# Designing a minibinder for a DUF6985 protein

A tryptophan on a loop, in a site rich in glutamates and histidines, is the landmark of this target, a DUF6985 domain-containing protein from Hyella patelloides. All structures and changes in binding here are computed, not measured.

Target sequence: MGKDKMIKLIKNLHNASNGQEGEVYCTLFERYINLYNLEDASETYVLKCAKYLNNFDDMIINHLCEASIRYCNDCLETVGEDLKYFDDPRAVLALINPSSLFIPNPEGRNEPAIDLELNCEWEEEHGMEWVIRGDKVLYVGAYHGENPWGEFEPKDNWNYA

Starting 63-residue minibinder: MRRFRTRHERYRAIREFAEANPGEPFVRRAKARYPGESPRRLAARLYDDFGEEFEALVREALR

Predicted complex (target, then binder):
Amino acid sequence: MGKDKMIKLIKNLHNASNGQEGEVYCTLFERYINLYNLEDASETYVLKCAKYLNNFDDMIINHLCEASIRYCNDCLETVGEDLKYFDDPRAVLALINPSSLFIPNPEGRNEPAIDLELNCEWEEEHGMEWVIRGDKVLYVGAYHGENPWGEFEPKDNWNYA
Amino acid sequence: MRRFRTRHERYRAIREFAEANPGEPFVRRAKARYPGESPRRLAARLYDDFGEEFEALVREALR
């Protein structure tokens, strides 16, 4: 809670036509991104997910970065471009611009689960999606609106997680 | 303007349109090409295969 009290975690939270909208701080990228609660999750759950976004351990961050690199290089290979190599997987974050956090309805579950929409330099049209639940990275790939409570197969052709 | 603000909004609209319009030619073609896929995966297939043309159809349906 130290420096976190100086940075407001959620700001401008308001009701809009399809649910709640606002902004949430994202420590990994050191900026605010859009926050959407479009599935009527409680404000307590929204806050839990916002805290979760800002408390990823190194294993989750490394998994997200490595999966993002795999997505990047599969895209580059498909169009015949030279592959990118990163000494530190976290260097891929410089090629990513996060856009929005989406909060699912937990339907009575306590576990935090979130969906992120991101822009990335290697695939401007489809962008990138991250799905994280509990201590697991469930999906990294092109954006297509995954359910954070859905089933994810690790070997899907389009899931690099 | 009728552009979607987020990819989330786009794919949600596509998913809902496909579920409401199973007879639509793009939807039928995608289901034939990718049998048994979930609504979320089918929505991704629709956008990936048919692109802006299909998205424009969905946006028109929303007015």
């Amino acid at each position: 809670m130290g420096k976190d009290k100086m940075i407001k975690l959620i700001k401008n939270l308001h009701n809009a036509s399809n649910g709640q909208e606002g902004e949430v701080y994202c420590t990994l990228f050191e900026r605010y991104i859009n926050l959407y609660n479009l599935e009527d999750a409680s404000e307590t759950y929204v806050l839990k997910c916002a805290k979760y976004l800002n408390n990823f351990d190194d294993m989750i961050i490394n998994h997200l970065c490595e999966a993002s690199i795999r997505y990047c290089n599969d895209c580059l290979e498909t169009v015949g471009e030279d592959l990118k190599y990163f000494d530190d997987p976290r260097a891929v974050l410089a090629l990513i611009n996060p856009s929005s956090l989406f909060i699912p309805n937990p339907e009575g579950r306590n576990e935090p689960a979130i969906d992120l929409e991101l822009n990335c330099e290697w695939e401007e049209e489809h962008g990138m999606e991250w799905v994280i639940r509990g201590d697991k990275v469930l999906y990294v790939g092109a954006y297509h609106g995954e359910n954070p409570w859905g089933e994810f197969e690790p070997k899907d052709n389009w899931n690099y997680a | 303007m009728r552009r979607f603000r987020t990819r989330h909004e786009r794919y949600r609209a596509i998913r809902e349109f496909a579920e409401a319009n199973p007879g639509e030619p793009f939807v039928r073609r995608a289901k034939a090409r990718y049998p048994g896929e979930s609504p979320r995966r089918l929505a991704a297939r629709l956008y990936d295969d048919f692109g802006e043309e299909f998205e424009a159809l969905v946006r028109e349906a929303l007015r």

Each design makes substitutions in the baseline, the best binder so far.

## Threonine 6 to alanine, glutamate 37 to tyrosine, arginine 45 to lysine

Q: What happens when two loops and helix 3 change?

A: The design is predicted to bind much more weakly. Originally, Thr6 rests against the target's Tyr36 and Phe102, while Arg45 meets its Trp158 and Glu37 grazes it. The variant has no reliable placement, so the cause is unclear.

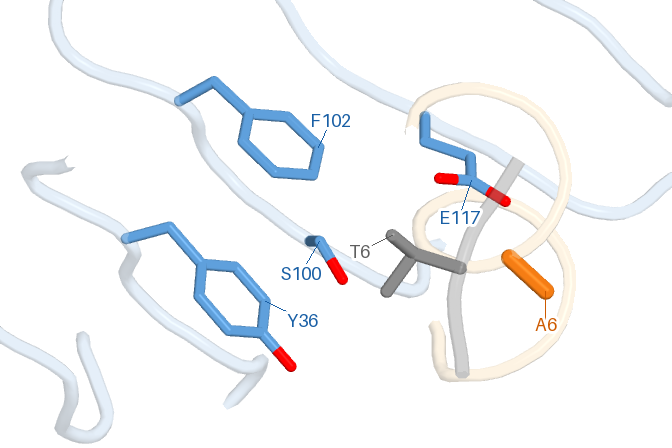
Threonine 6 to alanine, overlaid on the earlier pose near target Tyr36 and Phe102, with the old side chain gray, the new orange and the target's residues blue. Here and below, any dashes link polar atoms that lie close in one sampled model; the description keeps to bonds found in a majority of the models.

## Arginine 40 to glutamate, arginine 45 to histidine, alanine 56 to leucine

Q: What if helix 3 loses two arginines and helix 4 gains a leucine?

A: This design is predicted to bind much more tightly and becomes the baseline. Glu40 gives up arginine's hydrogen bond to the target's Gly145 backbone and lies against its Gly145 and Glu146, despite the like charge. His45 keeps the contact with target Trp158, and Leu56 has no lasting partner. These contacts do not explain the gain.

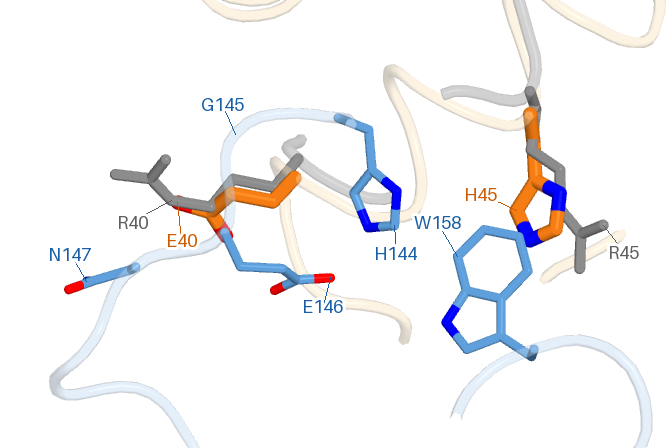
Arginine 40 to glutamate and arginine 45 to histidine, beside target Gly145, Glu146 and Trp158.

## Arginine 7 to isoleucine, arginine 15 to tyrosine, alanine 44 to arginine

Q: How do these substitutions in helices 1 and 3 fare?

A: Predicted binding is much weaker, with no dependable pose. In the baseline, Arg7 forms a salt bridge with target Glu117 and hydrogen bonds to Asn119 and the backbone of Glu124, Glu125 and His126. Isoleucine's side chain can do neither. Arg15's bond to target Gly145 and Ala44's fit against target His144 and Trp158 may also matter.

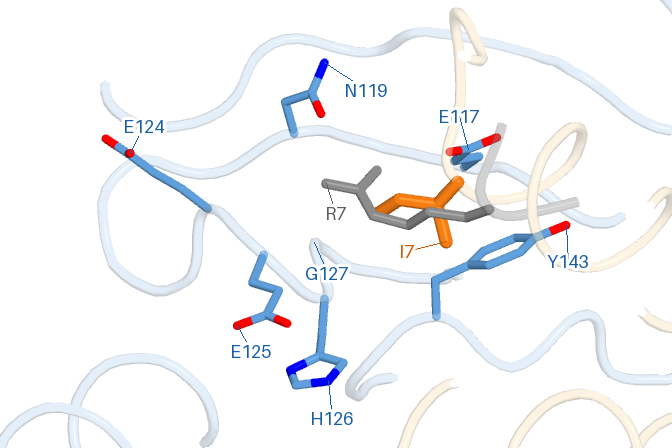
Arginine 7 to isoleucine, near target Glu117, Asn119 and His126.

## Methionine 1 to leucine, arginine 29 to glutamate

Q: What comes of altering the first residue and helix 2?

A: The design is predicted to bind more tightly, and both substitutions carry forward. Neither position steadily touches the target, before or after, so contacts offer no explanation.

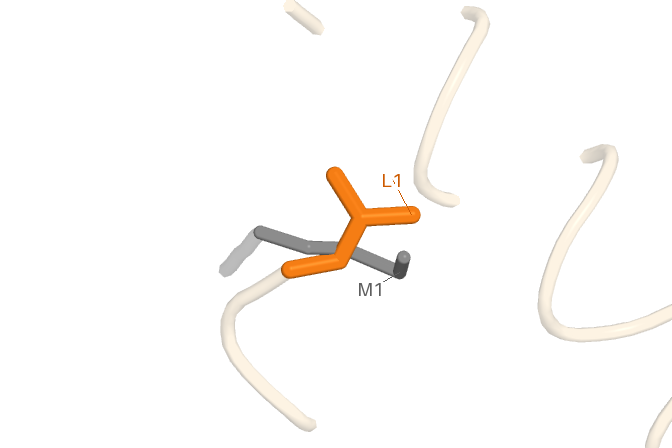
Methionine 1 to leucine, with no target residue nearby.

## Arginine 7 to histidine, arginine 12 to tyrosine

Q: What if rings replace two arginines in helix 1?

A: The variant is predicted to bind much more weakly. His7 still hydrogen bonds to target Asn119 but loses the Glu117 salt bridge and the bonds to the target's loop backbone, probably because it is shorter and mostly neutral. Binder position 12 only brushes the target in either form.

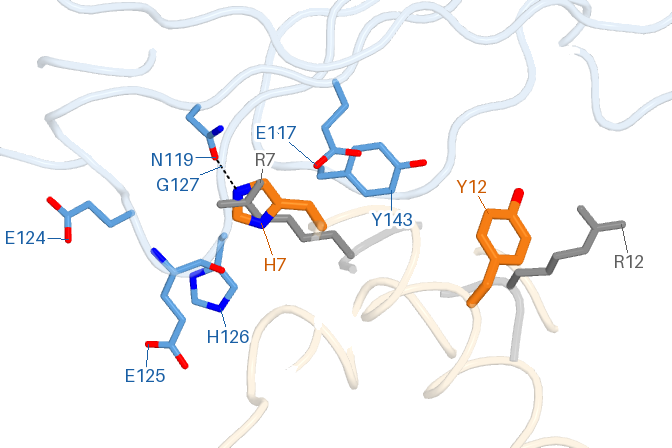
Arginine 7 to histidine and arginine 12 to tyrosine, with target Glu117, Asn119 and Tyr143.

## Arginine 7 to aspartate, alanine 44 to arginine

Q: What does an acid in helix 1 do alongside a base in helix 3?

A: Much weaker binding is predicted, and no convincing pose emerges. Aspartate may repel target Glu117, which Arg7 pairs with, while Arg44 may crowd target His144 and Trp158.

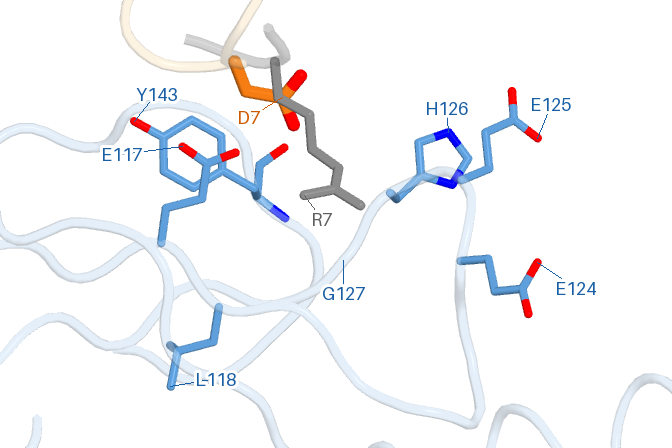
Arginine 7 to aspartate, near target Glu117, Glu124 and Glu125.

## Glutamate 16 to glutamine, glutamate 24 to asparagine, tyrosine 47 to arginine

Q: How does this more positive binder compare?

A: Predicted binding is about the same, and the baseline stays. On helix 3, Arg47 replaces tyrosine's hydrogen bond to target Glu125 with a salt bridge, suggesting that either partner serves. Binder positions 16 and 24 have no steady contacts, and Arg15 loses its bond to target Gly145.

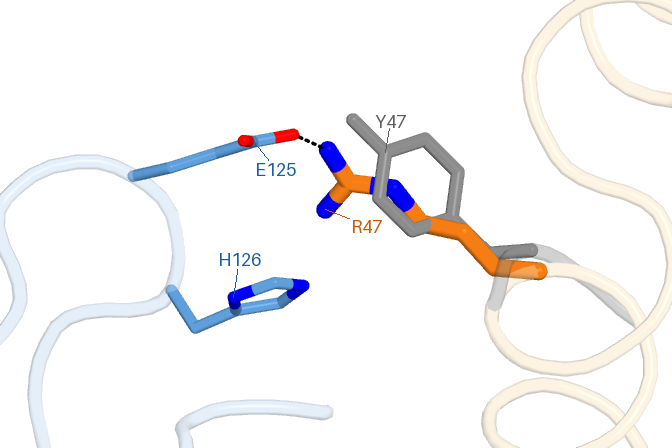
Tyrosine 47 to arginine, beside target Glu125 and His126.

## Arginine 10 to leucine, glutamate 40 to arginine, alanine 44 to arginine

Q: What if helix 1 loses an arginine and helix 3 gains two?

A: The design is predicted to bind much more weakly. Arg40 recovers its bond to target Gly145, and Arg44 lies against target His144 and Trp158, as alanine does. Position 10 stays unengaged. Elsewhere, Arg15 loses its bond and Glu37 its salt bridge to target Lys155, so the added bulk may shift the binder.

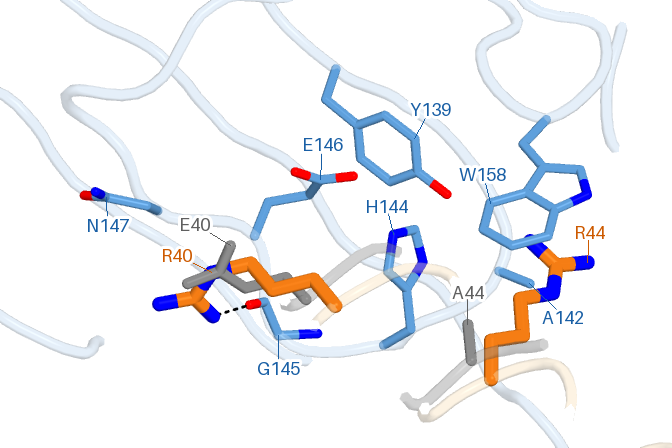
Glutamate 40 to arginine and alanine 44 to arginine, with target His144, Gly145 and Trp158.

## Arginine 7 to glutamine, tyrosine 11 to asparagine, arginine 41 to tyrosine

Q: How do two amides in helix 1 and a ring in helix 3 fare?

A: This variant is predicted to bind far more weakly and cannot be placed reliably. Neutral replacements cannot keep the salt bridges from Arg7 and Arg41 to target Glu117 and Glu146. Asn11 also lacks the ring that leans on target Tyr143 and His144. Any of these losses could contribute.

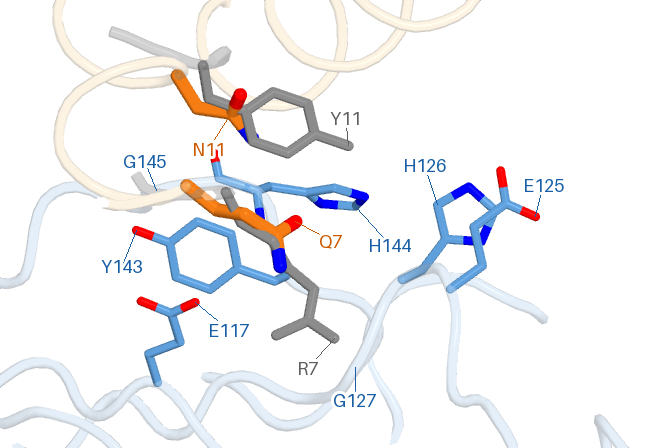
Arginine 7 to glutamine and tyrosine 11 to asparagine, near target Glu117, Tyr143 and His144.

## Glutamate 19 to alanine, asparagine 21 to histidine

Q: What about helix 1 and the loop after it?

A: Predicted binding is essentially unchanged, and neither substitution is kept. Old and new side chains alike have no steady target partner.

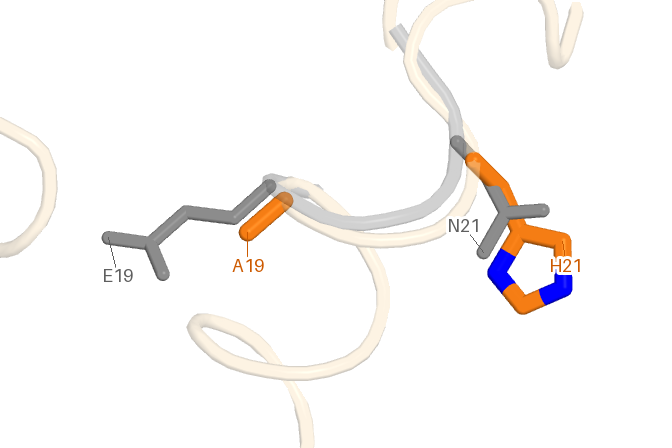
Glutamate 19 to alanine and asparagine 21 to histidine, with no target residue nearby.

## Lysine 31 to arginine, leucine 42 to phenylalanine

Q: What do larger side chains in helices 2 and 3 bring?

A: The design is predicted to bind much more weakly. Neither position engages the target, yet Ala44 parts from target Trp158, Tyr47 loses its bond to Glu125, and Glu37 its bridge to Lys155. Altered packing within the binder may displace helix 3.

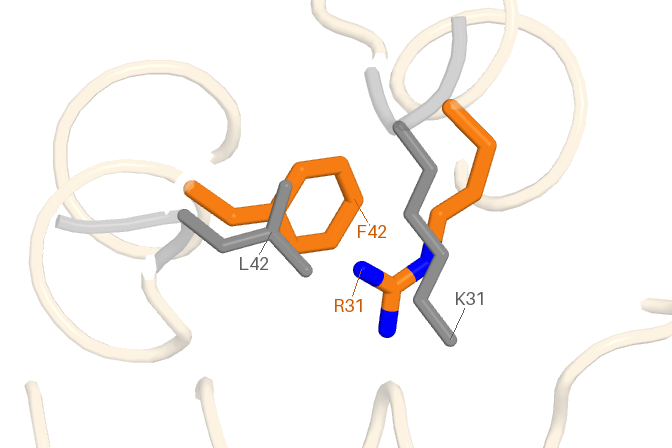
Lysine 31 to arginine and leucine 42 to phenylalanine, with no target residue in range.

## Arginine 12 to tyrosine, arginine 41 to methionine

Q: What if helices 1 and 3 each give up a charge?

A: The variant is predicted to bind more weakly. Met41 touches the target's Trp158 and His144 but lacks arginine's salt bridge to Glu146 and hydrogen bond to the Glu151 backbone, a plausible cost. Position 12 also loses its faint contact with target Leu38 and Glu39.

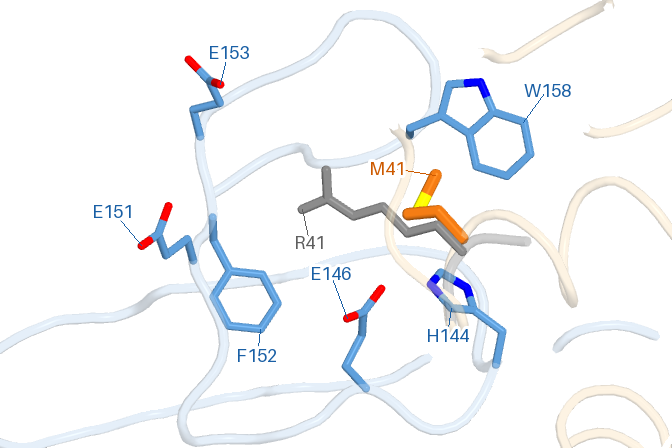
Arginine 41 to methionine, with target Glu146, Glu151 and Trp158.

## Arginine 10 to valine, arginine 15 to histidine, alanine 44 to asparagine

Q: How do shorter side chains in helix 1 combine with an amide in helix 3?

A: Binding is predicted to be much weaker, and the pose is uncertain. Polar Asn44 may fit poorly against target His144 and Trp158, and His15 may not reach target Gly145. Arg10 has no steady contact to lose.

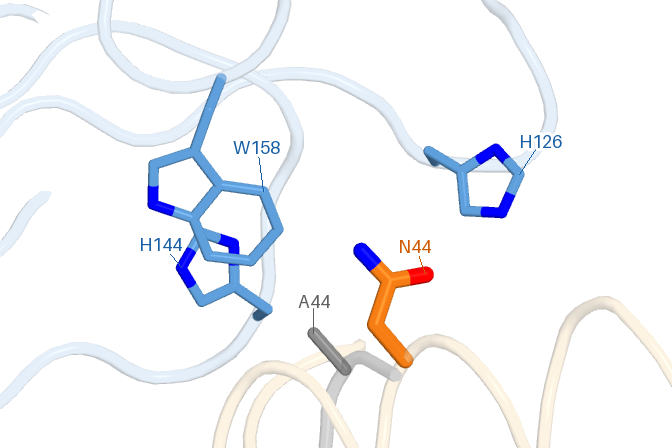
Alanine 44 to asparagine, near target His126, His144 and Trp158.

## Arginine 7 to isoleucine, tyrosine 11 to histidine, glutamate 40 to leucine

Q: What if two charged residues turn hydrophobic and a ring shrinks?

A: The design is predicted to bind far more weakly, without a trustworthy pose. Losing Arg7's polar network is a likely cause, though the other substitutions may disturb packing along the target's loop from Tyr143 to Glu146.

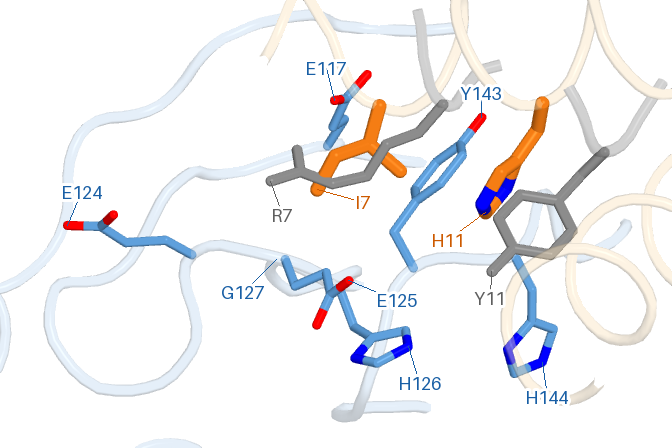
Arginine 7 to isoleucine and tyrosine 11 to histidine, with target Glu117, Tyr143 and His144.

## Arginine 15 to isoleucine, glutamate 37 to proline

Q: What follows from a branched residue in helix 1 and a proline in a loop?

A: Much weaker binding is predicted. Arg15's hydrogen bond to target Gly145 and Glu37's salt bridge to target Lys155 both vanish without replacement. Proline may also constrain the binder's loop.

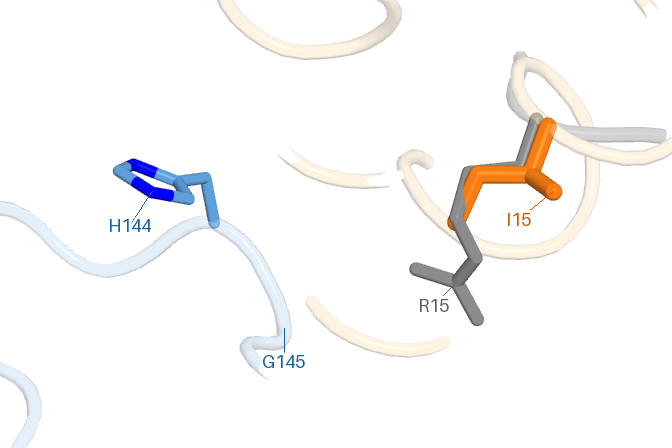
Arginine 15 to isoleucine, beside target His144 and Gly145.

## Tyrosine 11 to serine, arginine 15 to glutamine

Q: How do smaller polar residues in helix 1 compare?

A: The design is predicted to bind more weakly. Ser11 only skims target Tyr143 and His144, where tyrosine packs, and Gln15 drops the bond to target Gly145. Both may be too short.

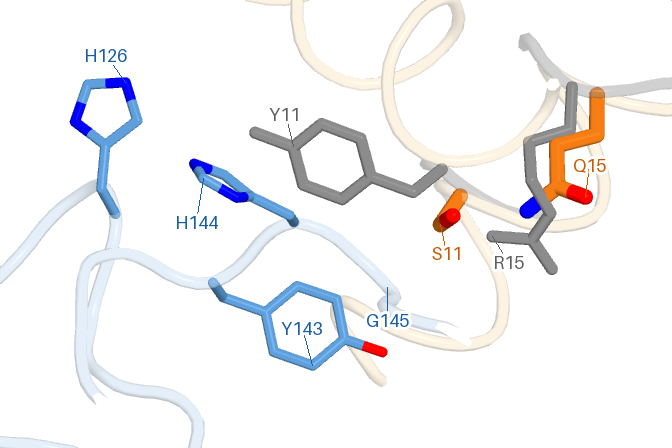
Tyrosine 11 to serine and arginine 15 to glutamine, near target Tyr143, His144 and Gly145.

## What this target wants from a binder

The best design combines methionine 1 to leucine, arginine 29 to glutamate, arginine 40 to glutamate, arginine 45 to histidine and alanine 56 to leucine. It is predicted to bind much more tightly than the start, with a confidently modelled interface.

Final sequence: LRRFRTRHERYRAIREFAEANPGEPFVREAKARYPGESPERLAAHLYDDFGEEFELLVREALR

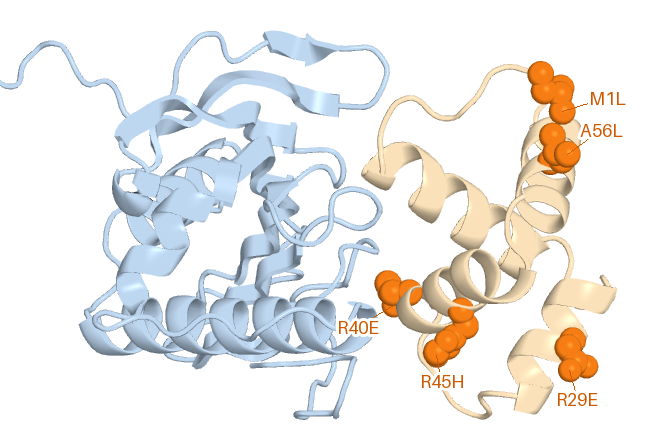
The final complex, with the target pale blue, the binder pale orange and substituted side chains as orange spheres.

On helix 1, the predictions favor a long, positive Arg7 for the target's Glu117, Asn119 and nearby loop backbone, an aromatic Tyr11 against its Tyr143 and His144, and Arg15 reaching its Gly145.

On helix 3, they favor Arg41 paired with target Glu146, a small Ala44 against target His144 and Trp158, and the combination containing Glu40 and His45. Tyrosine or arginine at position 47 appears to suit target Glu125. The binder's acidic Glu37 and Asp48 meet target Lys155 and His126, respectively.

The predictions argue against replacing Arg7, enlarging Ala44 or assuming that positions outside the interface are free to change. Because every design combines substitutions, these preferences for single positions remain inferences.